The target is a transglycosylase SLT domain-containing protein from Acetobacteraceae. The site brings together its N-terminal segment, a patch around a helical tryptophan, and a loop and short helix near its C-terminus. The binder is a 67-residue miniprotein that meets this surface with two helices. Every structure and binding outcome here comes from computation, not experiment.

Target sequence: MAALTLSEIRQLVSKNNRSNILSDEFIICQIWKECGFRPRRNEEGSSATGMMQMTKAAIKDVNASLGQHAKHYTEQDMSDNALNIQCGTLYLDIRIKRAGNDIKAGVNGYGTGNGYVDNILACEACLKKATGGINCLVQIHP

Starting binder: DAEYERRERALLEQASREADRLEAVYDAGRISEAELKRREERIDARLMRKLRALEEEHEREERRRRQ

Predicted starting complex, target first:
Amino acid sequence: MAALTLSEIRQLVSKNNRSNILSDEFIICQIWKECGFRPRRNEEGSSATGMMQMTKAAIKDVNASLGQHAKHYTEQDMSDNALNIQCGTLYLDIRIKRAGNDIKAGVNGYGTGNGYVDNILACEACLKKATGGINCLVQIHP
Amino acid sequence: DAEYERRERALLEQASREADRLEAVYDAGRISEAELKRREERIDARLMRKLRALEEEHEREERRRRQ
């Protein structure tokens, strides 16, 4: 499985970020934290798929939010990096709204230790500088 | 596995130091933003090659341990 460069991830996110809340830089940092520069292969016994680790339950929530007449995402779509990012960023907005528009509470994943979202926020701020690049990602581990 | 993580971290830190040096050159006005981006892309590509090679070595070692 080929790793993506930061430049390639930036291009994917710029075209496919569907969040109305979270910046492209935030999404880039979260992808790095979740899988590094590699789309994760589907592990045996797990439904979590792709760069944003989309599950059956997450896809269902996104589709419900789109309404019955919209084209919906499928589990098969989650192996496509662009569609995975679209669906995942829509899901993040759902989580944030469910958390009362509290970004930290909405983004916080299960089993995350203290400072998980704070590390992503620091990475985001770093990437927004003209000099932001790989140096920003070293501060957080996949 | 601890050795793999240390080696991975060392590669990331090396690339980060290269990027920091490049930032200093840009902040001093010695290169354009376009040149900064081109050099960052080269650092990024070099890092990805090294990380891929390290991962392949680790996978070979894991297969040996399971045999």
């Amino acid at each position: 499985m080929a790793a993506l460069t930061l430049s390639e991830i930036r291009q994917l996110v710029s075209k496919n970020n569907r969040s109305n809340i979270l910046s492209d830089e935030f999404i880039i940092c979260q992808i790095w934290k979740e899988c590094g520069f590699r789309p994760r292969r589907n592990e045996e016994g797990s439904s979590a798929t792709g760069m944003m680790q989309m599950t059956k339950a997450a896809i269902k929530d996104v589709n419900a939010s789109l309404g019955q007449h919209a084209k919906h995402y499928t589990e098969q779509d989650m192996s496509d990096n662009a569609l995975n990012i679209q669906c995942g960023t829509l899901y993040l907005d759902i989580r944030i709204k469910r958390a009362g528009n509290d970004i930290k509470a909405g983004v916080n994943g299960y089993g995350t230790g203290n400072g998980y979202v704070d590390n992503i926020l620091a990475c985001e701020a770093c990437l927004k500088k003209a000099t932001g690049g790989i140096n920003c990602l070293v501060q957080i581990h996949p | 596995d601890a050795e793999y993580e240390r080696r991975e971290r060392a590669l990331l830190e090396q690339a980060s130091r290269e990027a920091d040096r490049l930032e200093a050159v840009y902040d001093a006005g010695r290169i354009s933003e376009a040149e900064l981006k081109r050099r960052e892309e080269r650092i990024d590509a070099r890092l990805m090659r090294k990380l891929r090679a390290l991962e392949e070595e680790h996978e070979r070692e894991e297969r040996r341990r399971r045999q």

At the start, the binder's first helix runs past target H141, W32, V138 and N135 to the loop at A130 and T131. Its second helix lies against target I134 and the N-terminal segment. Substitutions always refer to the binder, and each round builds on the working design, the best one so far.

Round 1 makes R9W, and predicted affinity increases. The arginine, on the first helix, hydrogen-bonds to target H141, whereas the tryptophan rests against both H141 and V138. Its broad ring probably suits this partly nonpolar surface better than a flexible, charged chain. Although binder D44 loses its contact with target I134, W9 joins the working design.

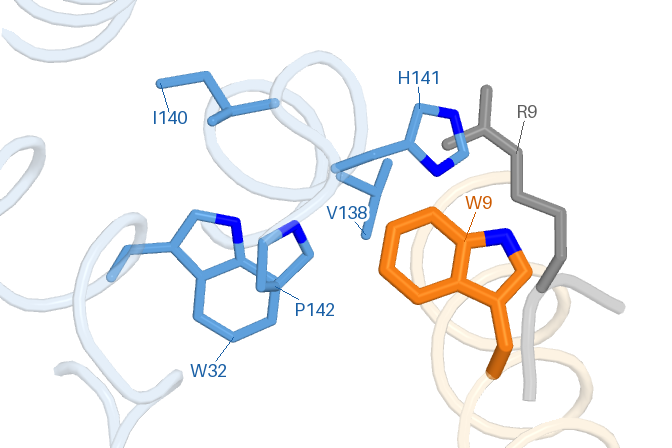
R9W beside target W32, V138, H141 and P142, with the old side chain in gray, the new one in orange and target residues in blue. In every panel, a dashed line is a polar contact in that particular model; the text counts only contacts that most of the models share.

In round 2, S16I+K37L is expected to reduce affinity sharply. Beforehand, binder S16 sits against target V138, and binder K37 hydrogen-bonds to the backbone of target A130. The variant cannot be placed reliably, so its contacts are unknown. Isoleucine may crowd the first helix, and a leucine side chain cannot make that hydrogen bond. Neither is kept.

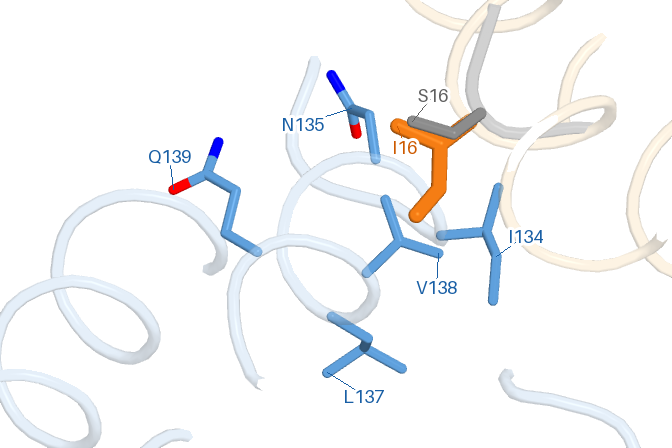
S16I near target I134, N135 and V138, with the variant laid onto the earlier design's pose.

Round 3 brings E13L+E40M+E55F, and predicted binding is improved. Position 13 goes from no stable contact to grazing target V138, while position 40 stays in light contact with target T131. Position 55 trades a salt bridge to target R38 for a brush with M1. Binder L12 also gains contact with target V138, and binder I43 and D44 with target I134. Replacing charged glutamates may let the nonpolar surfaces settle together. All three are carried forward.

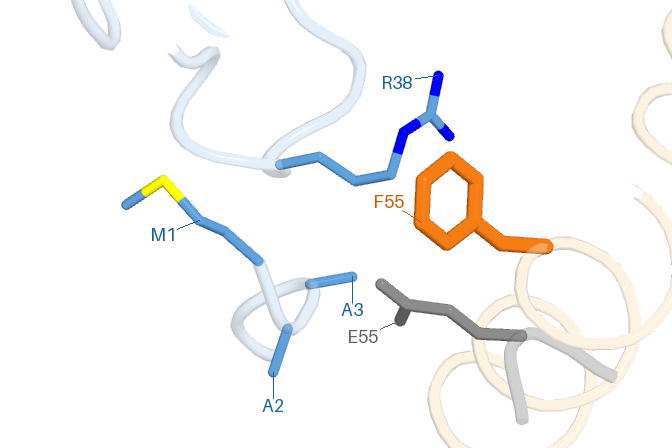
E55F with target M1, A2, A3 and R38.

With L13R+A19I+D44H in round 4, predicted affinity decreases steeply. In the working design, L13 skims target V138, and binder A19 lies against target N135. Binder D44, on the second helix, hydrogen-bonds to the backbone of target L6 and S7. Aspartate suits the exposed backbone NH groups at the start of a helix, so losing it is a plausible cause, but no dependable arrangement emerges to check this against.

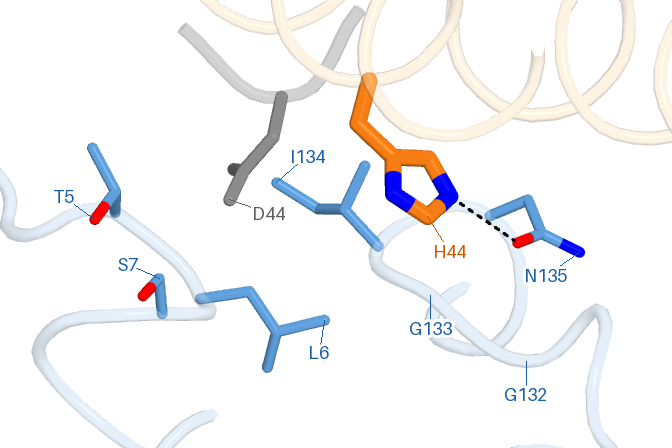
D44H among target T5, L6, S7 and I134.

Round 5 tries E8L+A15V+L36F, and predicted binding is greatly reduced. Leucine cannot keep the salt bridge from binder E8 to target R38. The other substitutions add bulk where the binder approaches target I134 and T131, respectively. Lost charge pairing or crowding could be responsible, though the variant's position on the target is too uncertain to tell.

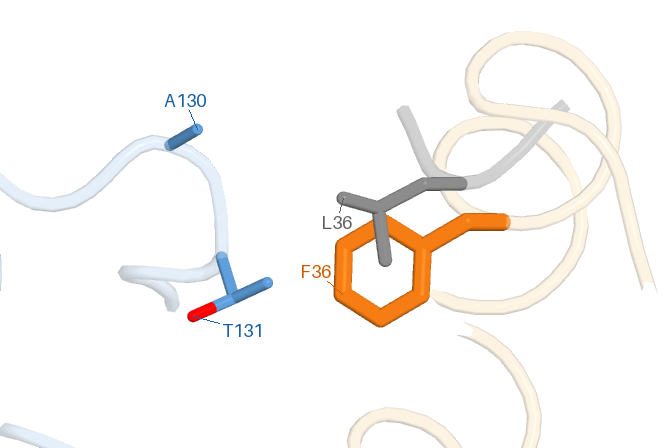
L36F next to target A130 and T131.

E8N+L12V+D44Q, in round 6, is expected to reduce affinity by a wide margin. Again there is no trustworthy model of the complex. The substitutions remove the charge that pairs with target R38, shorten the side chain covering target W32, L137 and V138, and replace the aspartate that holds the target backbone. Any of these could matter.

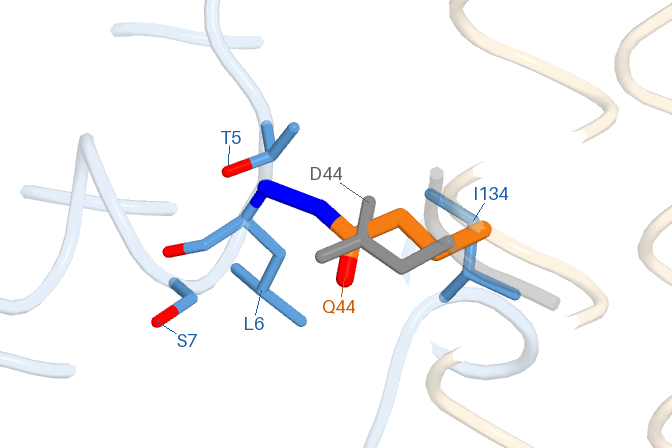
D44Q with target T5, L6, S7 and I134.

Round 7 introduces D20L+Y26M+K37R, and predicted affinity decreases markedly. Binder D20 had hydrogen-bonded to target N135, and binder Y26 had leaned on target T131. Their replacements find no lasting partner, and position 37 has none before or after. Contacts with target T5, I134 and N135 are lost elsewhere too, suggesting a wider disturbance. The working design stays as it is.

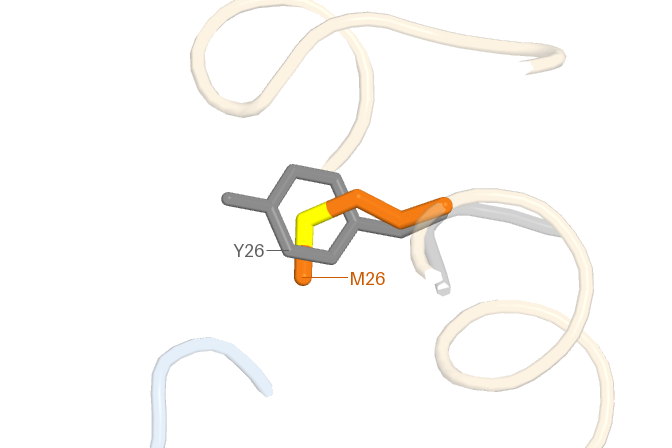
Y26M, with the old binder laid onto the new pose and no target residue near enough to draw.

Round 8 pairs S16A+M48G, and predicted affinity increases substantially. Alanine keeps the serine's contact with target N135 and adds V138, while glycine gives up the methionine's packing on target L4 and T5, only skimming T5. Binder L36 and M40 gain contacts with the target loop at A130 and T131, though some packing elsewhere is lost. Smaller side chains may let the helices seat better, but neither substitution can be credited alone. Both are kept.

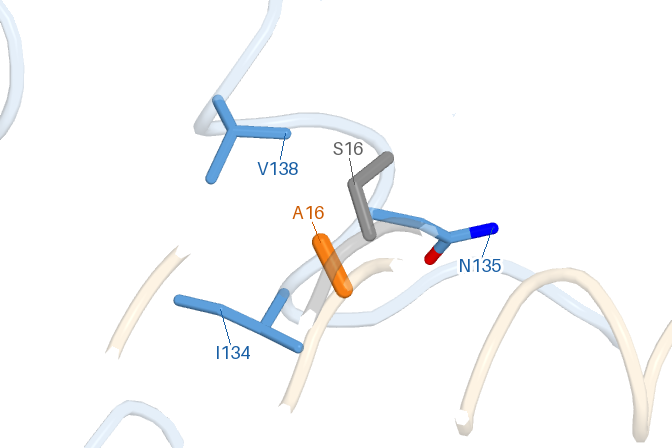
S16A facing target I134, N135 and V138.

In round 9, L12R+D20N+L36A is expected to enhance affinity. Arginine preserves the leucine's packing against target W32 and I134 and adds a hydrogen bond to the backbone of G36, a good use of its nonpolar stem and polar tip. Binder N20 loses the hydrogen bond to target N135, and binder A36 scarcely reaches target A130 and T131. Hydrogen bonds to target T131 and T5 also disappear. The arginine's new bond may help offset these losses, though it is not tested separately. All three enter the working design.

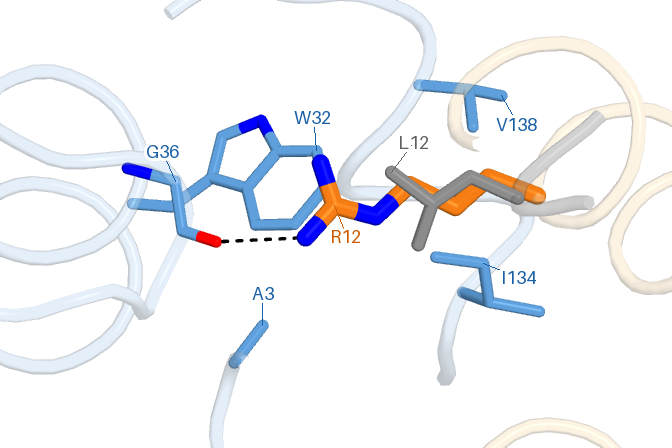
L12R among target W32, G36, I134 and V138.

Round 10 tests A36Q alone, and predicted binding is reduced. Glutamine packs against target T131, and the hydrogen bonds to target T131 and T5 return. However, binder R12, K37 and M40 lose their respective contacts with target I134, A130 and T131. The longer side chain may gain its own contact at its neighbors' expense, so alanine stays.

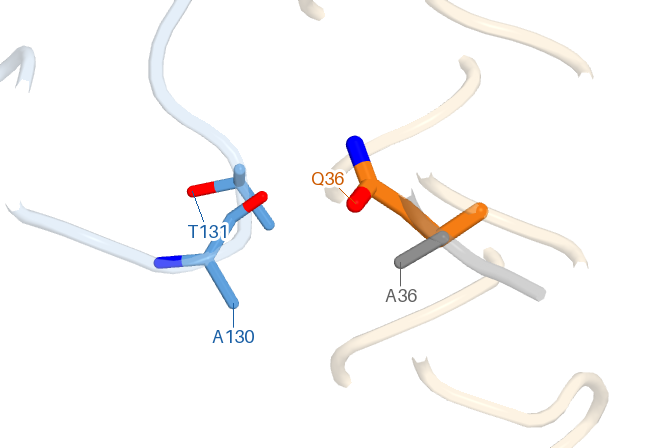
A36Q beside target A130 and T131.

After R12M+Y26F+D44E in round 11, predicted affinity decreases. Methionine still covers target W32 and I134 but lacks the bond to G36, and phenylalanine keeps the tyrosine's contacts with target A130 and T131. Glutamate, just one carbon longer than aspartate, loses the backbone bonds to target L6 and S7. The missing hydrogen bonds seem the likeliest explanation, and the set is dropped.

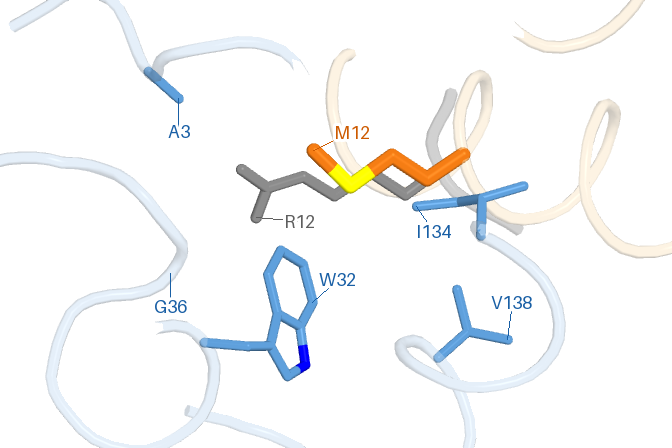
R12M with target W32, G36 and I134.

Round 12's substitution, A19L, is expected to reduce affinity. Alanine touches target N135, while leucine reaches G133 and I134 as well. Binder N20 gains a hydrogen bond to target N135, and binder K37 loses contact with target A130. These mostly richer contacts do not explain the result, and A19 is retained.

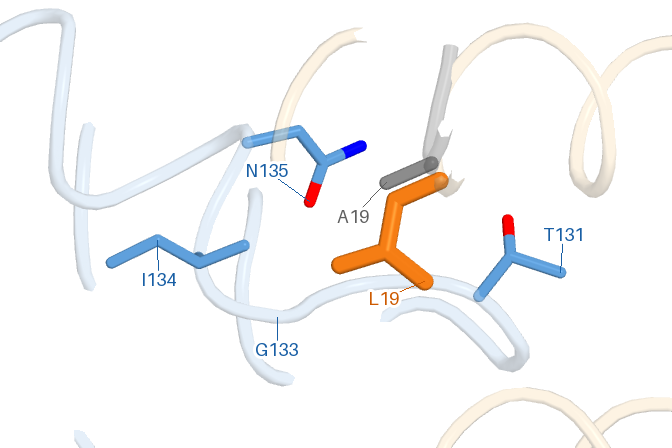
A19L near target T131, G133, I134 and N135.

Round 13 combines Y4E+N20H+E23Q, and predicted binding is reduced. Position 4 loses a faint contact with target R38. Histidine settles against target N135, while binder A16 loses its contact there. Glutamine still rests on target T131 but cannot form the glutamate's salt bridge to target K129, which may be the main cost. None is adopted.

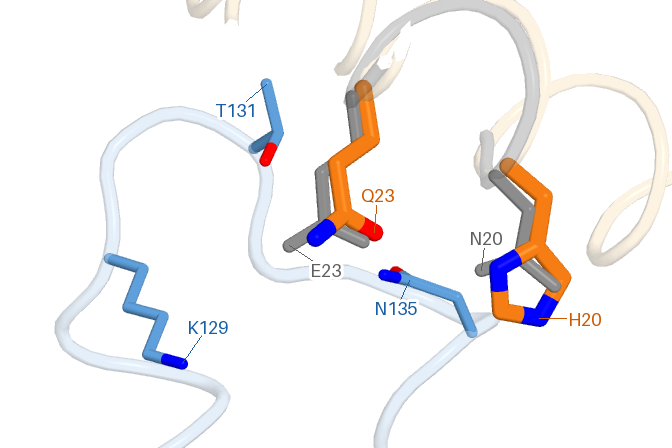
E23Q and N20H with target K129, T131 and N135.

With E33Q in round 14, predicted binding is essentially unchanged. Either side chain lies against target A130 from the second helix, so the negative charge appears to matter little here. The working design keeps E33.

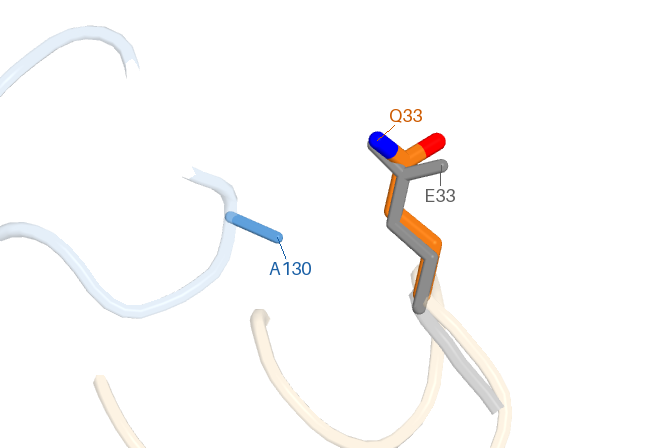
E33Q next to target A130.

Round 15 makes A16R, and predicted affinity decreases sharply. Alanine nestles among target I134, N135 and V138, whereas arginine keeps only V138. Binder R12, K37 and M40 lose contacts as well. This lone substitution suggests that a long, charged side chain does not fit here and unsettles both helices.

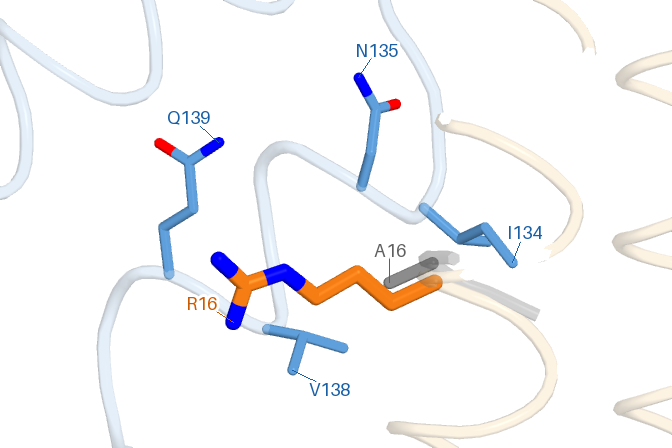
A16R facing target I134, N135, V138 and Q139.

In round 16, F55W leaves predicted affinity about the same. Both rings, on the second helix, lie against target M1 and A2. The larger one finds no additional partner, which may be why it adds nothing, and F55 remains.

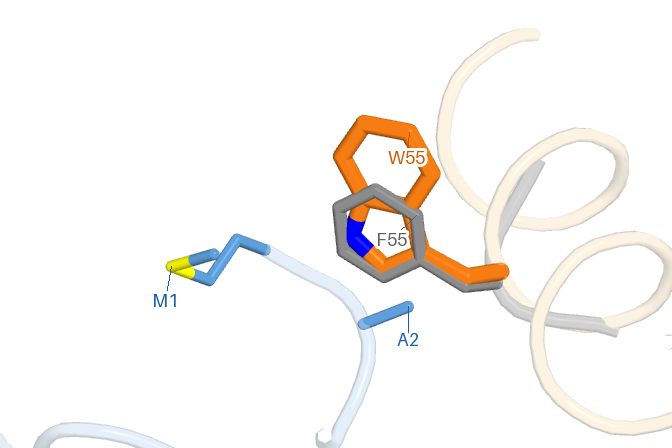
F55W beside target M1 and A2.

Round 17 applies W9Y+A19I+D44L, and predicted binding is strongly reduced. Binder W9 had spanned target W32, V138, H141 and P142, a patch that tyrosine may cover less fully. Isoleucine adds bulk beside target N135, and leucine cannot reproduce the hydrogen bonds to target L6 and S7. With no reliable placement for the variant, these causes cannot be separated.

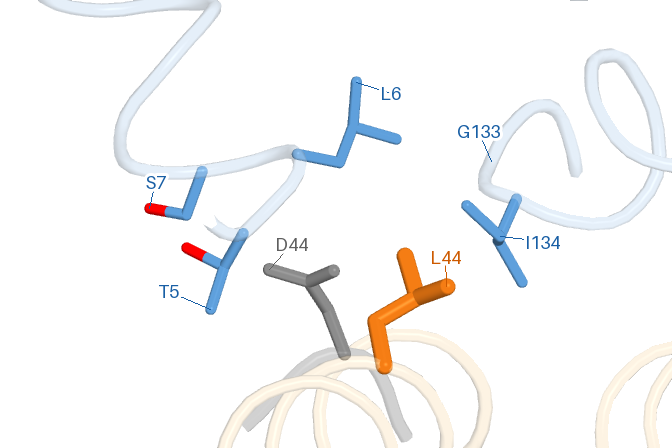
D44L among target T5, L6, S7, G133 and I134.

A16S+M40S+G48N, in round 18, is expected to reduce affinity greatly. Position 16 loses target I134 and position 40 loses target G133, although the asparagine gains packing on target T5. The backbone hydrogen bonds to target G36 and L6 also vanish. Polar replacements may fit these close contacts poorly and shift the binder, so the set is not kept.

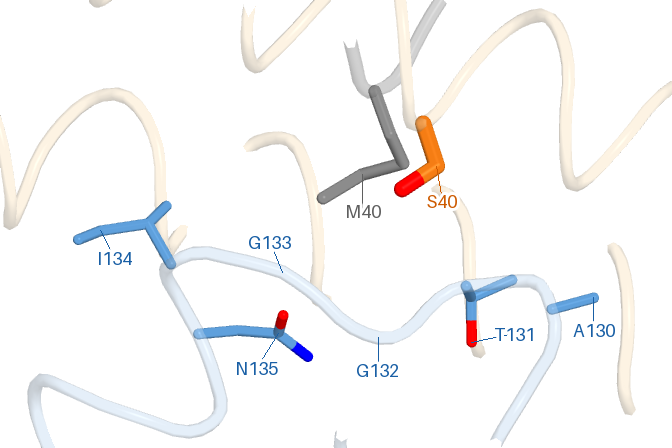
M40S alongside target T131, G132, G133 and I134.

The best design overall is the one from round 9, carrying R9W+L12R+E13L+S16A+D20N+L36A+E40M+M48G+E55F. Its predicted binding is greatly improved over the start, and its interface is modelled with confidence.

Final binder: DAEYERREWALRLQAAREANRLEAVYDAGRISEAEAKRRMERIDARLGRKLRALFEEHEREERRRRQ

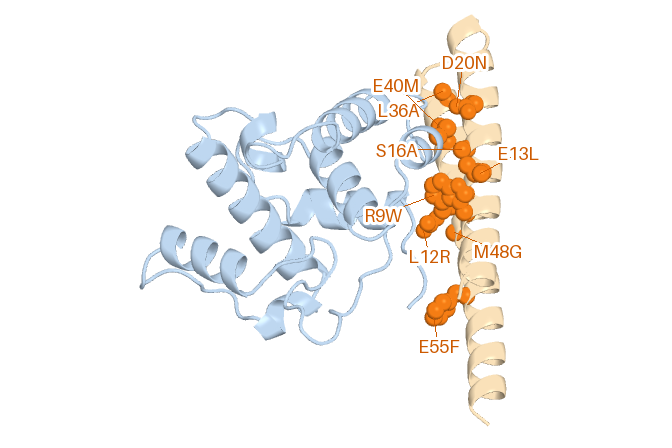
The whole final complex, with the target in pale blue, the binder in pale orange and side chains that differ from the start as orange spheres.

On the binder's first helix, the predictions favor a large aromatic ring at position 9, covering target W32, V138, H141 and P142. At position 12 they favor arginine, which both packs and reaches the backbone of target G36. Positions 16 and 19 do best as alanine against the target helix around N135. Glutamates at 8 and 23 flank this core, pairing with target R38 and K129.

On the second helix, the favored design has aspartate at 44 to hold the backbone of target L6 and S7. Every replacement there fares worse, though always alongside other substitutions. Nonpolar side chains at 40, 47 and 55 meet the target's T131 loop, I134 and N-terminus, while 36 and 48 stay small. Position 33 tolerates glutamine, and 55 accepts phenylalanine or tryptophan. The predictions argue against adding bulk at 16, 19 or 36, and against giving up the flanking salt bridges or the backbone hydrogen bonds made by binder R12 and D44.